Scientist: The target is a PadR family transcriptional regulator from Actinoplanes rishiriensis, with this sequence: MQRVDTTQLLKGVLDLAVLAVLRDEDGYGYDILRRLRAAGLDDVGDASVYGTLRRLFNAGFLNTYVVPSDEGPHRKYYALNAAGRAELQRSGKIWQGFASIMEDLLRDRGAA

The starting binder is a nanobody, numbered sequentially rather than by an antibody scheme: QVQLVESGGGSVQPGESLRLSCQASGRISGLGVMAWYRQAPGKQRELVARIYYAGDADYGDSAWGRFTISRDNTRNTVYLQMTSLNVEDTAVYYCNGEDFLSAFLGLGEGYWGRGTQVTVSS

Modelled complex:
């Protein structure tokens, strides 16, 4: 079994988060960052989002395309492909199990 | 180290039912994913069913409609209820499990039991 450190765990969480926002709608890098921050991930930086997009693309979970902009430079959009949607479901279900354990551990037993 | 121990295998006649159990022991950490695989003589190992910690399940083609996977997280145990068994279900059935972090991160590092034989013959 390979040891997992905090950095690996944080990358996995960000992978899941980026997959989740792309499930809702395709996006370009800054747009995805904006949506992550609007969801409450205020401390996520540009480099982390672009690194995550690169990692997910290299793993075969994303397609890309370029859209001309009427008012600026062309934008590179990212979209979930079928493998990306499957990965979101797989890792999401595992996260839900982990989250339920944490919720149980944190439950206020004195609130009766 | 986690050990997976299967039980419940045996010989049955076509149409009968059998329940397999697999208990994880050793380290007490929860297993994020547990599964049953099977391998018939001369065939490749194939997925029978997979179950996530929260209870969602995926079934392989050979199991659909006849087999049910379930788990008891407090006992670290997974079950496979097999009904309407036929001769083609004869195989060694293997329990498989993977830790939360390994499964979440896609590391592919899991644990395997030694298997339990299921034989269906008239």
């Amino acid at each position: 079994m390979q040891r997992v450190d905090t950095t690996q765990l944080l990358k996995g969480v960000l992978d899941l988060a980026v997959l989740a926002v792309l499930r809702d709608e395709d996006g370009y890098g800054y747009d995805i960052l904006r949506r992550l921050r609007a969801a409450g991930l205020d401390d996520v930086g540009d480099a982390s989002v672009y690194g995550t997009l690169r990692r997910l693309f290299n793993a075969g979970f994303l397609n890309t395309y370029v859209v001309p902009s009427d008012e600026g430079p062309h934008r590179k959009y990212y979209a979930l492909n079928a493998a990306g949607r499957a990965e979101l479901q797989r890792s999401g279900k595992i996260w839900q199990g982990f989250a339920s354990i944490m919720e149980d551990l944190l439950r206020d037993r004195g609130a009766a | 180290q986690v050990q997976l121990v299967e039980s419940g295998g045996g010989s049955v006649q076509p149409g009968e039912s059998l329940r397999l159990s697999c208990q994880a022991s050793g380290r007490i950490s929860g297993l994020g994913v547990m599964a049953w695989y099977r391998q018939a003589p001369g065939k490749q190992r194939e997925l029978v069913a997979r179950i996530y910690y929260a209870g969602d399940a995926d079934y392989g083609d050979s199991a659909w409609g006849r087999f049910t996977i379930s788990r008891d997280n407090t006992r670290n145990t997974v079950y496979l209820q097999m009904t309407s068994l036929n001769v083609e279900d004869t195989a060694v059935y293997y329990c498989n499990g993977e830790d939360f972090l390994s499964a979440f991160l896609g590391l592919g590092e899991g644990y395997w039991g030694r298997g339990t034989q299921v034989t269906v013959s008239s």

Where do they meet?

Colleague: Every structure and outcome here is computed from a prediction of the interface, and none is measured. The site is mostly helical, spanning target residues from Gln8 to Leu16 and from Glu87 to Ile101, with the N-terminal loop alongside.

In the binder's CDR3, Phe104 sits among the target's Leu9, Gly12, Val13, Leu16, Ser91, Ile94 and Trp95, with binder Phe100 and Leu105 covering neighboring patches. Val33 of CDR1 meets target Ile94, while Tyr52, Tyr53 and Asp56 of CDR2 lie along the same helix.

Scientist: What happens in the trial of Gly106→Arg, in CDR3?

Colleague: It comes out ahead in the prediction and becomes the template, the design that further mutations build on. Glycine only grazes the target's Arg90, whereas arginine lies against target Phe61, Glu87 and Arg90 and forms a salt bridge with Glu87. The added packing and charge pairing apparently outweigh the cost of approaching Arg90's positive charge.

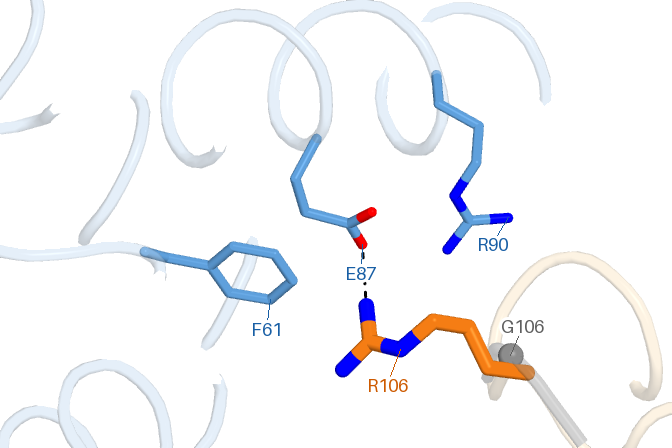
Gly106→Arg is shown with target Phe61, Glu87 and Arg90, with the old side chain in gray, the new one in orange and target residues in blue. Only one of the repeated predictions is pictured each time, with dashes for its possible hydrogen bonds; the text follows the consensus of the predictions, so the two can differ.

Scientist: And its neighbor, Leu107→Ile?

Colleague: That ranks about level, so the template keeps leucine. Leucine skims the target's Gln2, Val4 and Gln8, while isoleucine settles against Gln2. Binder Tyr52 gains contact with target Arg90, and binder Leu105 with target Leu9, but binder Glu109 loses its hydrogen bond to the Gln2 backbone. These changes may offset one another.

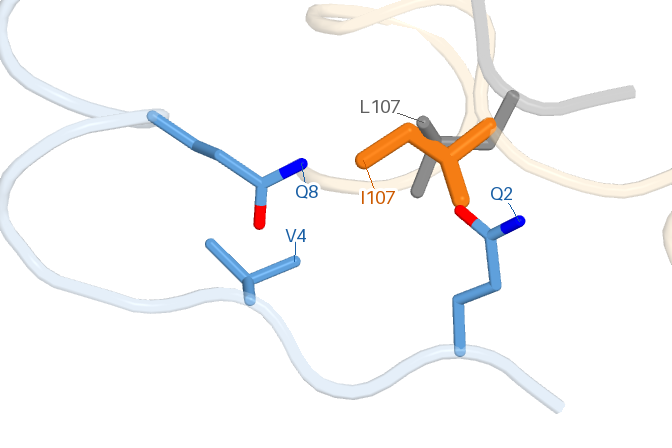
Leu107→Ile is shown beside target Gln2, Val4 and Gln8.

Scientist: How does Tyr53→Ile fare in CDR2?

Colleague: It is computed to be roughly neutral and is not kept. Either side chain covers the target's Gly97 and Ile101, suggesting that an aromatic ring is optional here. Elsewhere, binder Phe100 trades those two residues for target Trp95, binder Arg106 gains a salt bridge with target Asp15, and binder Glu109 loses its hydrogen bond.

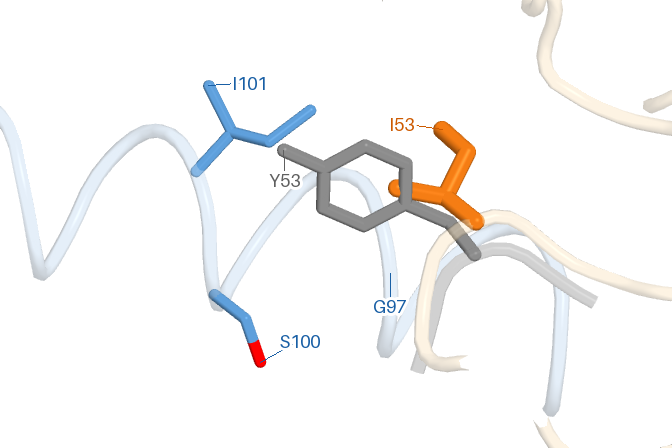
Tyr53→Ile appears with target Gly97, Ser100 and Ile101.

Scientist: What about Phe100→Leu?

Colleague: The ranking hardly moves, and phenylalanine stays. Leucine reaches the same target residues, Gly97, Phe98 and Ile101, so a smaller hydrophobic side chain seems sufficient. Binder Phe104 picks up target Phe98, while binder Arg106 pairs with target Asp15 and stops resting on Arg90.

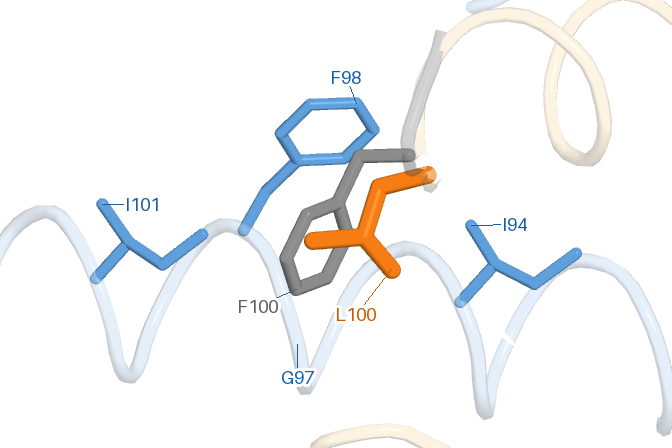
Phe100→Leu is drawn with target Ile94, Gly97, Phe98 and Ile101.

Scientist: What does Phe104→Arg do?

Colleague: It ranks far lower and is dropped. In the template, the phenyl ring nestles among target Leu9, Gly12, Val13, Leu16, Ile94 and Trp95. The variant cannot be placed reliably on the target, so its contacts are unknown. A likely explanation is that this largely nonpolar pocket offers little compensation for stripping water from a charged side chain.

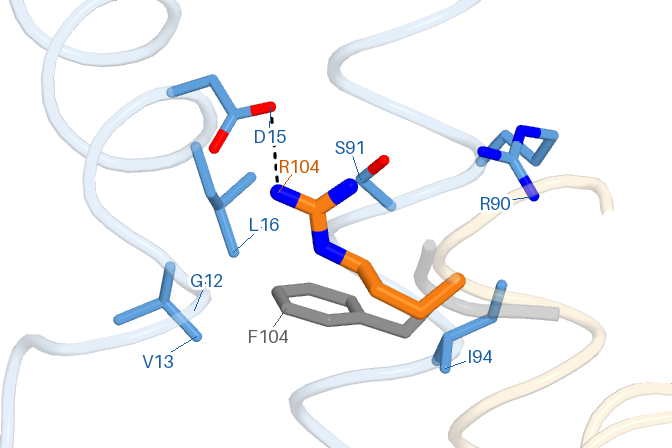
Phe104→Arg is shown with target residues including Gly12, Val13, Leu16 and Ile94.

Scientist: How about the charge reversal Glu109→Arg?

Colleague: It comes out about even, leaving the template unchanged. Glutamate touches target Met1 and hydrogen-bonds to the backbone of Gln2, and arginine also hydrogen-bonds to Gln2 while lying against it. This end of CDR3 seems to accept a long polar side chain of either charge.

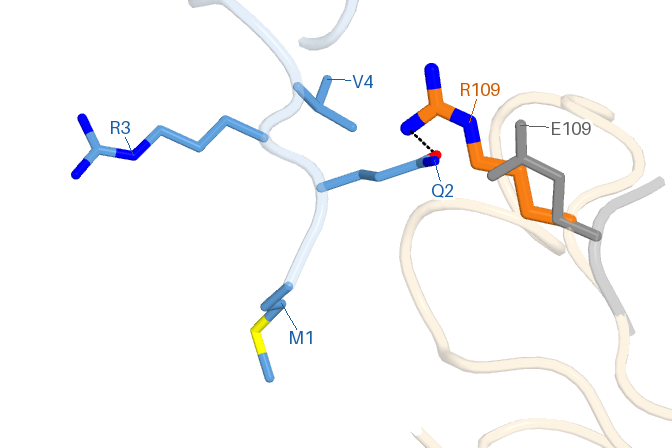
Glu109→Arg appears beside target Met1, Gln2, Arg3 and Val4.

Scientist: What comes of combining Phe104→Tyr/Leu105→Val/Arg106→Ala?

Colleague: The combination falls far behind in the prediction and is discarded. No dependable arrangement of the complex emerges, so any explanation rests on the template. Tyrosine would bring a hydroxyl into the nonpolar pocket, valine would shorten the side chain that meets target Val4 and Gln8, and alanine cannot pair with target Glu87. The trial does not separate these effects.

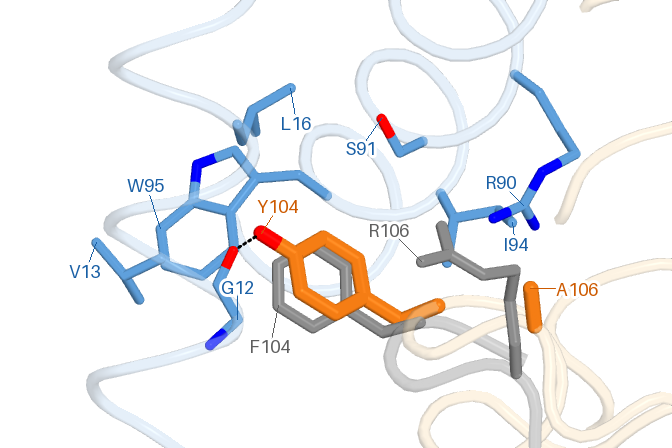
Phe104→Tyr/Arg106→Ala is drawn with target residues including Val13, Leu16, Arg90 and Trp95.

Scientist: And Phe104→Tyr/Leu105→Ile/Arg106→Asp?

Colleague: It is computed to be strongly unfavorable, so the template stands. Again the binder's placement is too uncertain to read contacts from. Aspartate could repel target Glu87 where arginine attracts it, and isoleucine changes the shape presented to target Val4 and Gln8. Both triple mutants carry Tyr104, which makes it a suspect without isolating it.

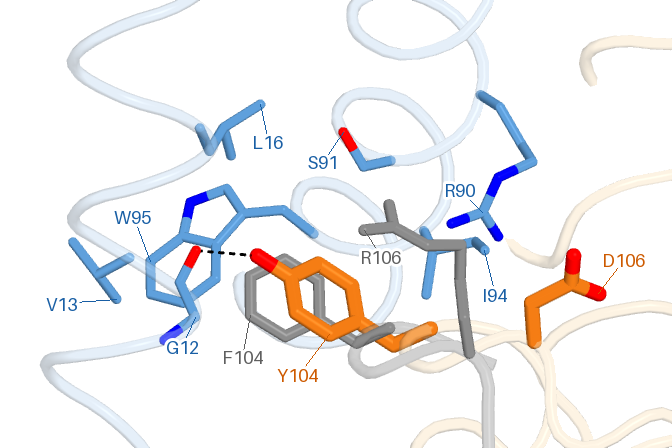
Phe104→Tyr/Arg106→Asp is shown with target residues including Gly12, Val13, Arg90 and Ile94.

Scientist: Back in CDR2, what does Ala54→Leu give?

Colleague: This one ranks higher, and Leu54 joins Arg106 in the template. Alanine scarcely reaches the target's Gly97, while leucine rests on both Gln96 and Gly97. Glycine leaves an open spot on a helix surface, and the longer nonpolar side chain plausibly covers it better.

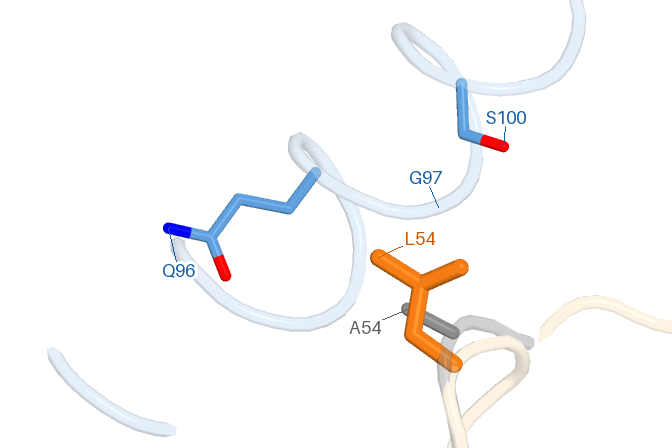
Ala54→Leu appears with target Gln96, Gly97 and Ser100.

Scientist: What about Leu54→Thr at the same position?

Colleague: Threonine comes out behind, so leucine remains. Contact with target Gln96 survives, but contact with Gly97 goes. Together with the alanine result, this suggests that position 54 benefits from enough reach to cover that glycine.

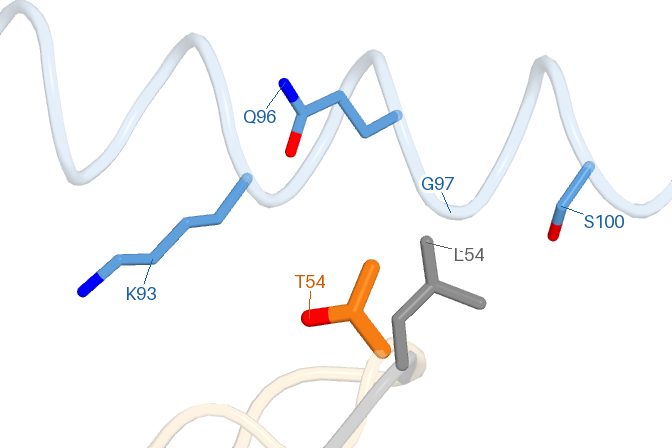
Leu54→Thr is drawn with target Lys93, Gln96, Gly97 and Ser100.

Scientist: How does the trial of Ile28→Ser/Asp99→Leu/Leu107→Ile turn out?

Colleague: It is computed to be favorable, and all three mutations enter the template. Neither position 28 in CDR1 nor position 99 in CDR3 has a consistent contact with the target, before or after. Ile107 leans on target Gln2, where leucine only brushes Val4 and Gln8, and the unchanged binder Leu101 gains contact with target Phe98.

Leu107→Ile alone is neutral on an earlier template, so the other mutations may contribute indirectly, perhaps through loop shape. The contacts do not establish which change matters.

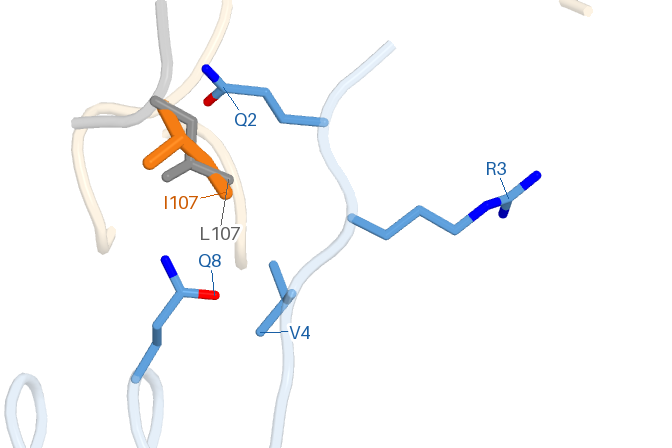
Leu107→Ile is shown with target Gln2, Arg3, Val4 and Gln8.

Scientist: What about Ser29→Phe/Tyr52→Phe/Asp56→Leu?

Colleague: That set ranks much lower and is not carried forward. Position 29 still has no lasting contact. Phe52 keeps target Lys93 and Ile94 and adds Arg90, and Leu56 still touches Lys93. In CDR3, however, Leu101 loses target Phe98 and Phe104 loses target Leu9. Removing a negative charge beside Lys93 may cost something, as may the disturbed CDR3 packing, but no single mutation can be blamed.

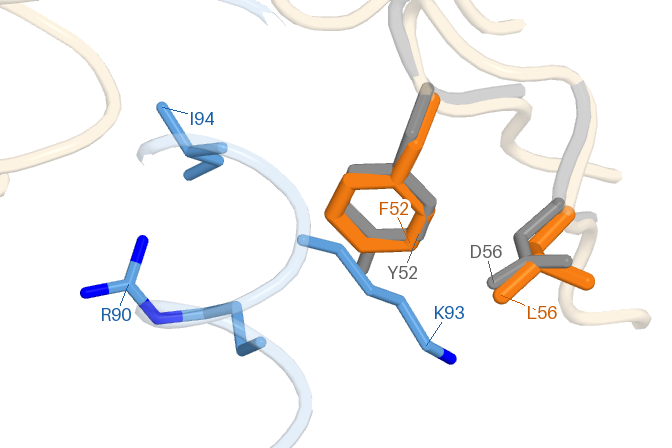
Tyr52→Phe/Asp56→Leu appears beside target Arg90, Lys93 and Ile94.

Scientist: What is the effect of Arg106→Ile?

Colleague: The prediction puts it behind, and arginine stays. Isoleucine still lies against target Arg90 and removes the close approach of like charges, but it gives up the salt bridge with target Glu87. That suggests the charge pair is part of arginine's advantage over both glycine and isoleucine.

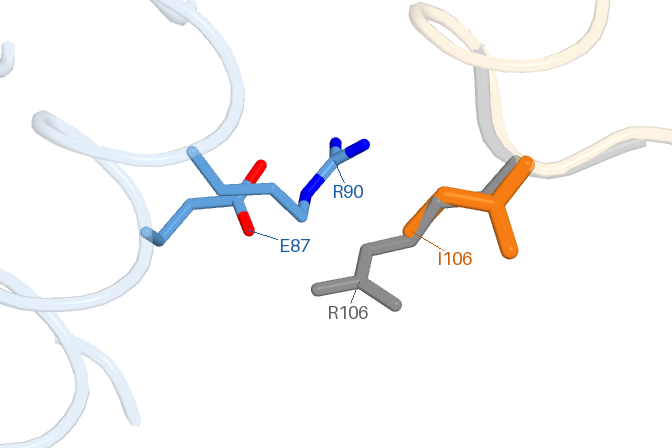
Arg106→Ile is drawn with target Glu87 and Arg90.

Scientist: And Phe104→Trp?

Colleague: It ranks lower, so the template retains phenylalanine. Tryptophan keeps the backbone hydrogen bond to target Arg90, touches Ile94 and adds hydrogen bonds to Ser91, including its backbone. Yet it loses target Leu9 and Leu16, and binder Ala103 comes away from Ile94. The larger ring probably fits the pocket less well, and the new polar contacts do not appear to make up for that.

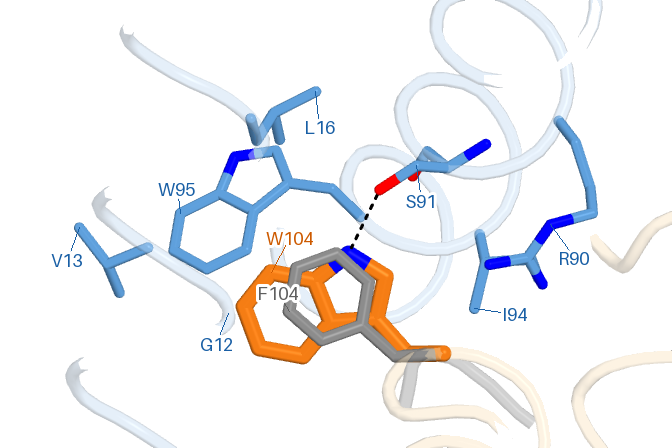
Phe104→Trp is shown with target residues including Leu16, Ser91, Ile94 and Trp95.

Scientist: Where does Asp56→Asn/Asp58→Ser/Arg106→Phe land?

Colleague: It comes out far behind, and the template is unchanged. In the template, binder Asp56 touches target Lys93, binder Asp58 forms a salt bridge with that lysine, and binder Arg106 pairs with target Glu87. The variant has no trustworthy modelled position. Removing both salt bridges at once is a plausible cause, though each mutation's share is unknown.

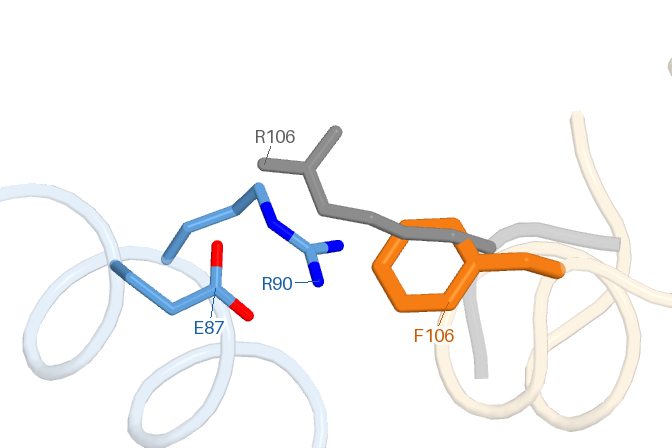
Arg106→Phe appears with target Glu87 and Arg90.

Scientist: What happens with Tyr52→Asn/Leu54→Val/Asp56→Asn?

Colleague: These are computed to be highly unfavorable together and are set aside. The template's three residues cover target Lys93, Ile94, Gln96 and Gly97, whereas the prediction cannot settle where the variant sits. Smaller side chains at 52 and 54 and a neutral one at 56 may leave CDR2 poorly matched to the helix, but their effects cannot be separated.

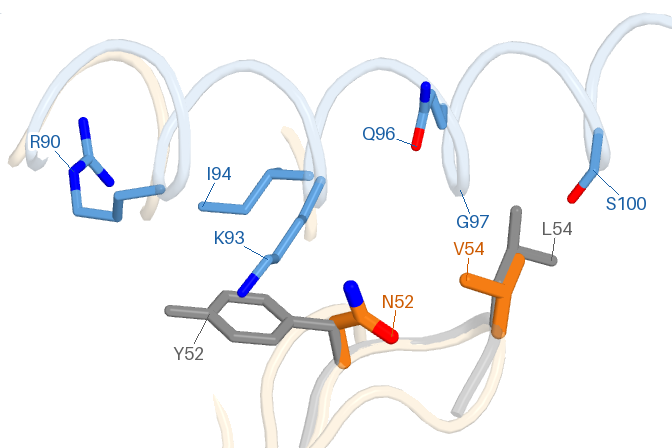
Tyr52→Asn/Leu54→Val is shown with the variant laid onto the earlier design's pose, near target residues including Lys93, Ile94, Gln96 and Gly97.

Scientist: How does Leu105→Tyr do?

Colleague: It ranks far lower, and leucine is kept. Like leucine, tyrosine meets target Val4, Gln8 and Leu9, and it adds contact with Gly12 and a hydrogen bond to the Leu9 backbone. Meanwhile binder Phe104 loses target Leu9 and Val13. The bulkier residue seems to gain its contacts at the expense of its neighbor's fit in the pocket.

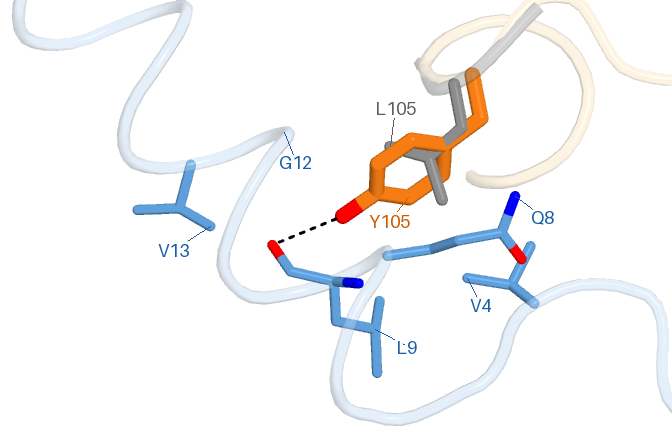
Leu105→Tyr is drawn with target Val4, Gln8, Leu9, Gly12 and Val13.

Scientist: Which design is best overall?

Colleague: The one carrying Ile28→Ser/Ala54→Leu/Asp99→Leu/Gly106→Arg/Leu107→Ile. It ranks far higher than the starting nanobody, and its interface is predicted with moderate confidence. Its sequence is: QVQLVESGGGSVQPGESLRLSCQASGRSSGLGVMAWYRQAPGKQRELVARIYYLGDADYGDSAWGRFTISRDNTRNTVYLQMTSLNVEDTAVYYCNGELFLSAFLRIGEGYWGRGTQVTVSS

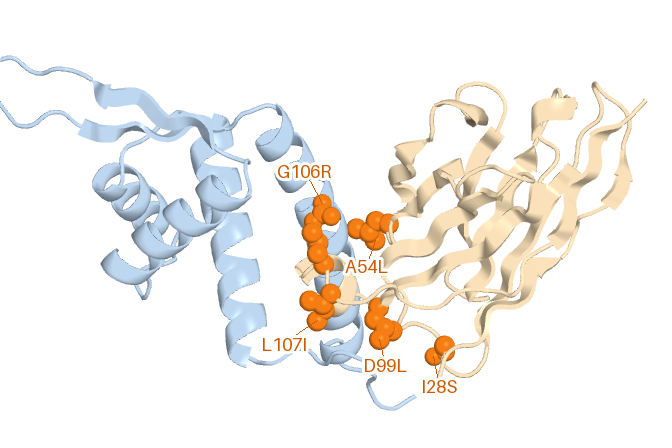
The whole final complex is shown with the target in pale blue, the binder in pale orange and side chains that differ from the start as orange spheres.

Scientist: So what does this target want from a binder?

Colleague: The predictions favor a closely fitted hydrophobic center, with binder Phe104 in the pocket lined by target Leu9, Val13, Leu16 and Trp95, and binder Leu105 beside it. Around that center they favor arginine at 106 facing target Glu87, and a nonpolar side chain at 54 long enough to cover target Gly97. Keeping binder Tyr52, Asp56 and Asp58 near target Lys93 also looks useful, as does the trio of Ser28, Leu99 and Ile107, though both inferences rest on grouped mutations. There is more freedom at binder positions 53 and 100, which accept aliphatic replacements, and at 109, which accepts either charge.

The predictions argue against a charge or a larger ring at 104, tyrosine at 105, a short side chain at 54, and removal of the charged partners of target Glu87 and Lys93. They favor preserving the pocket's nonpolar packing over adding hydrogen bonds that come at its expense.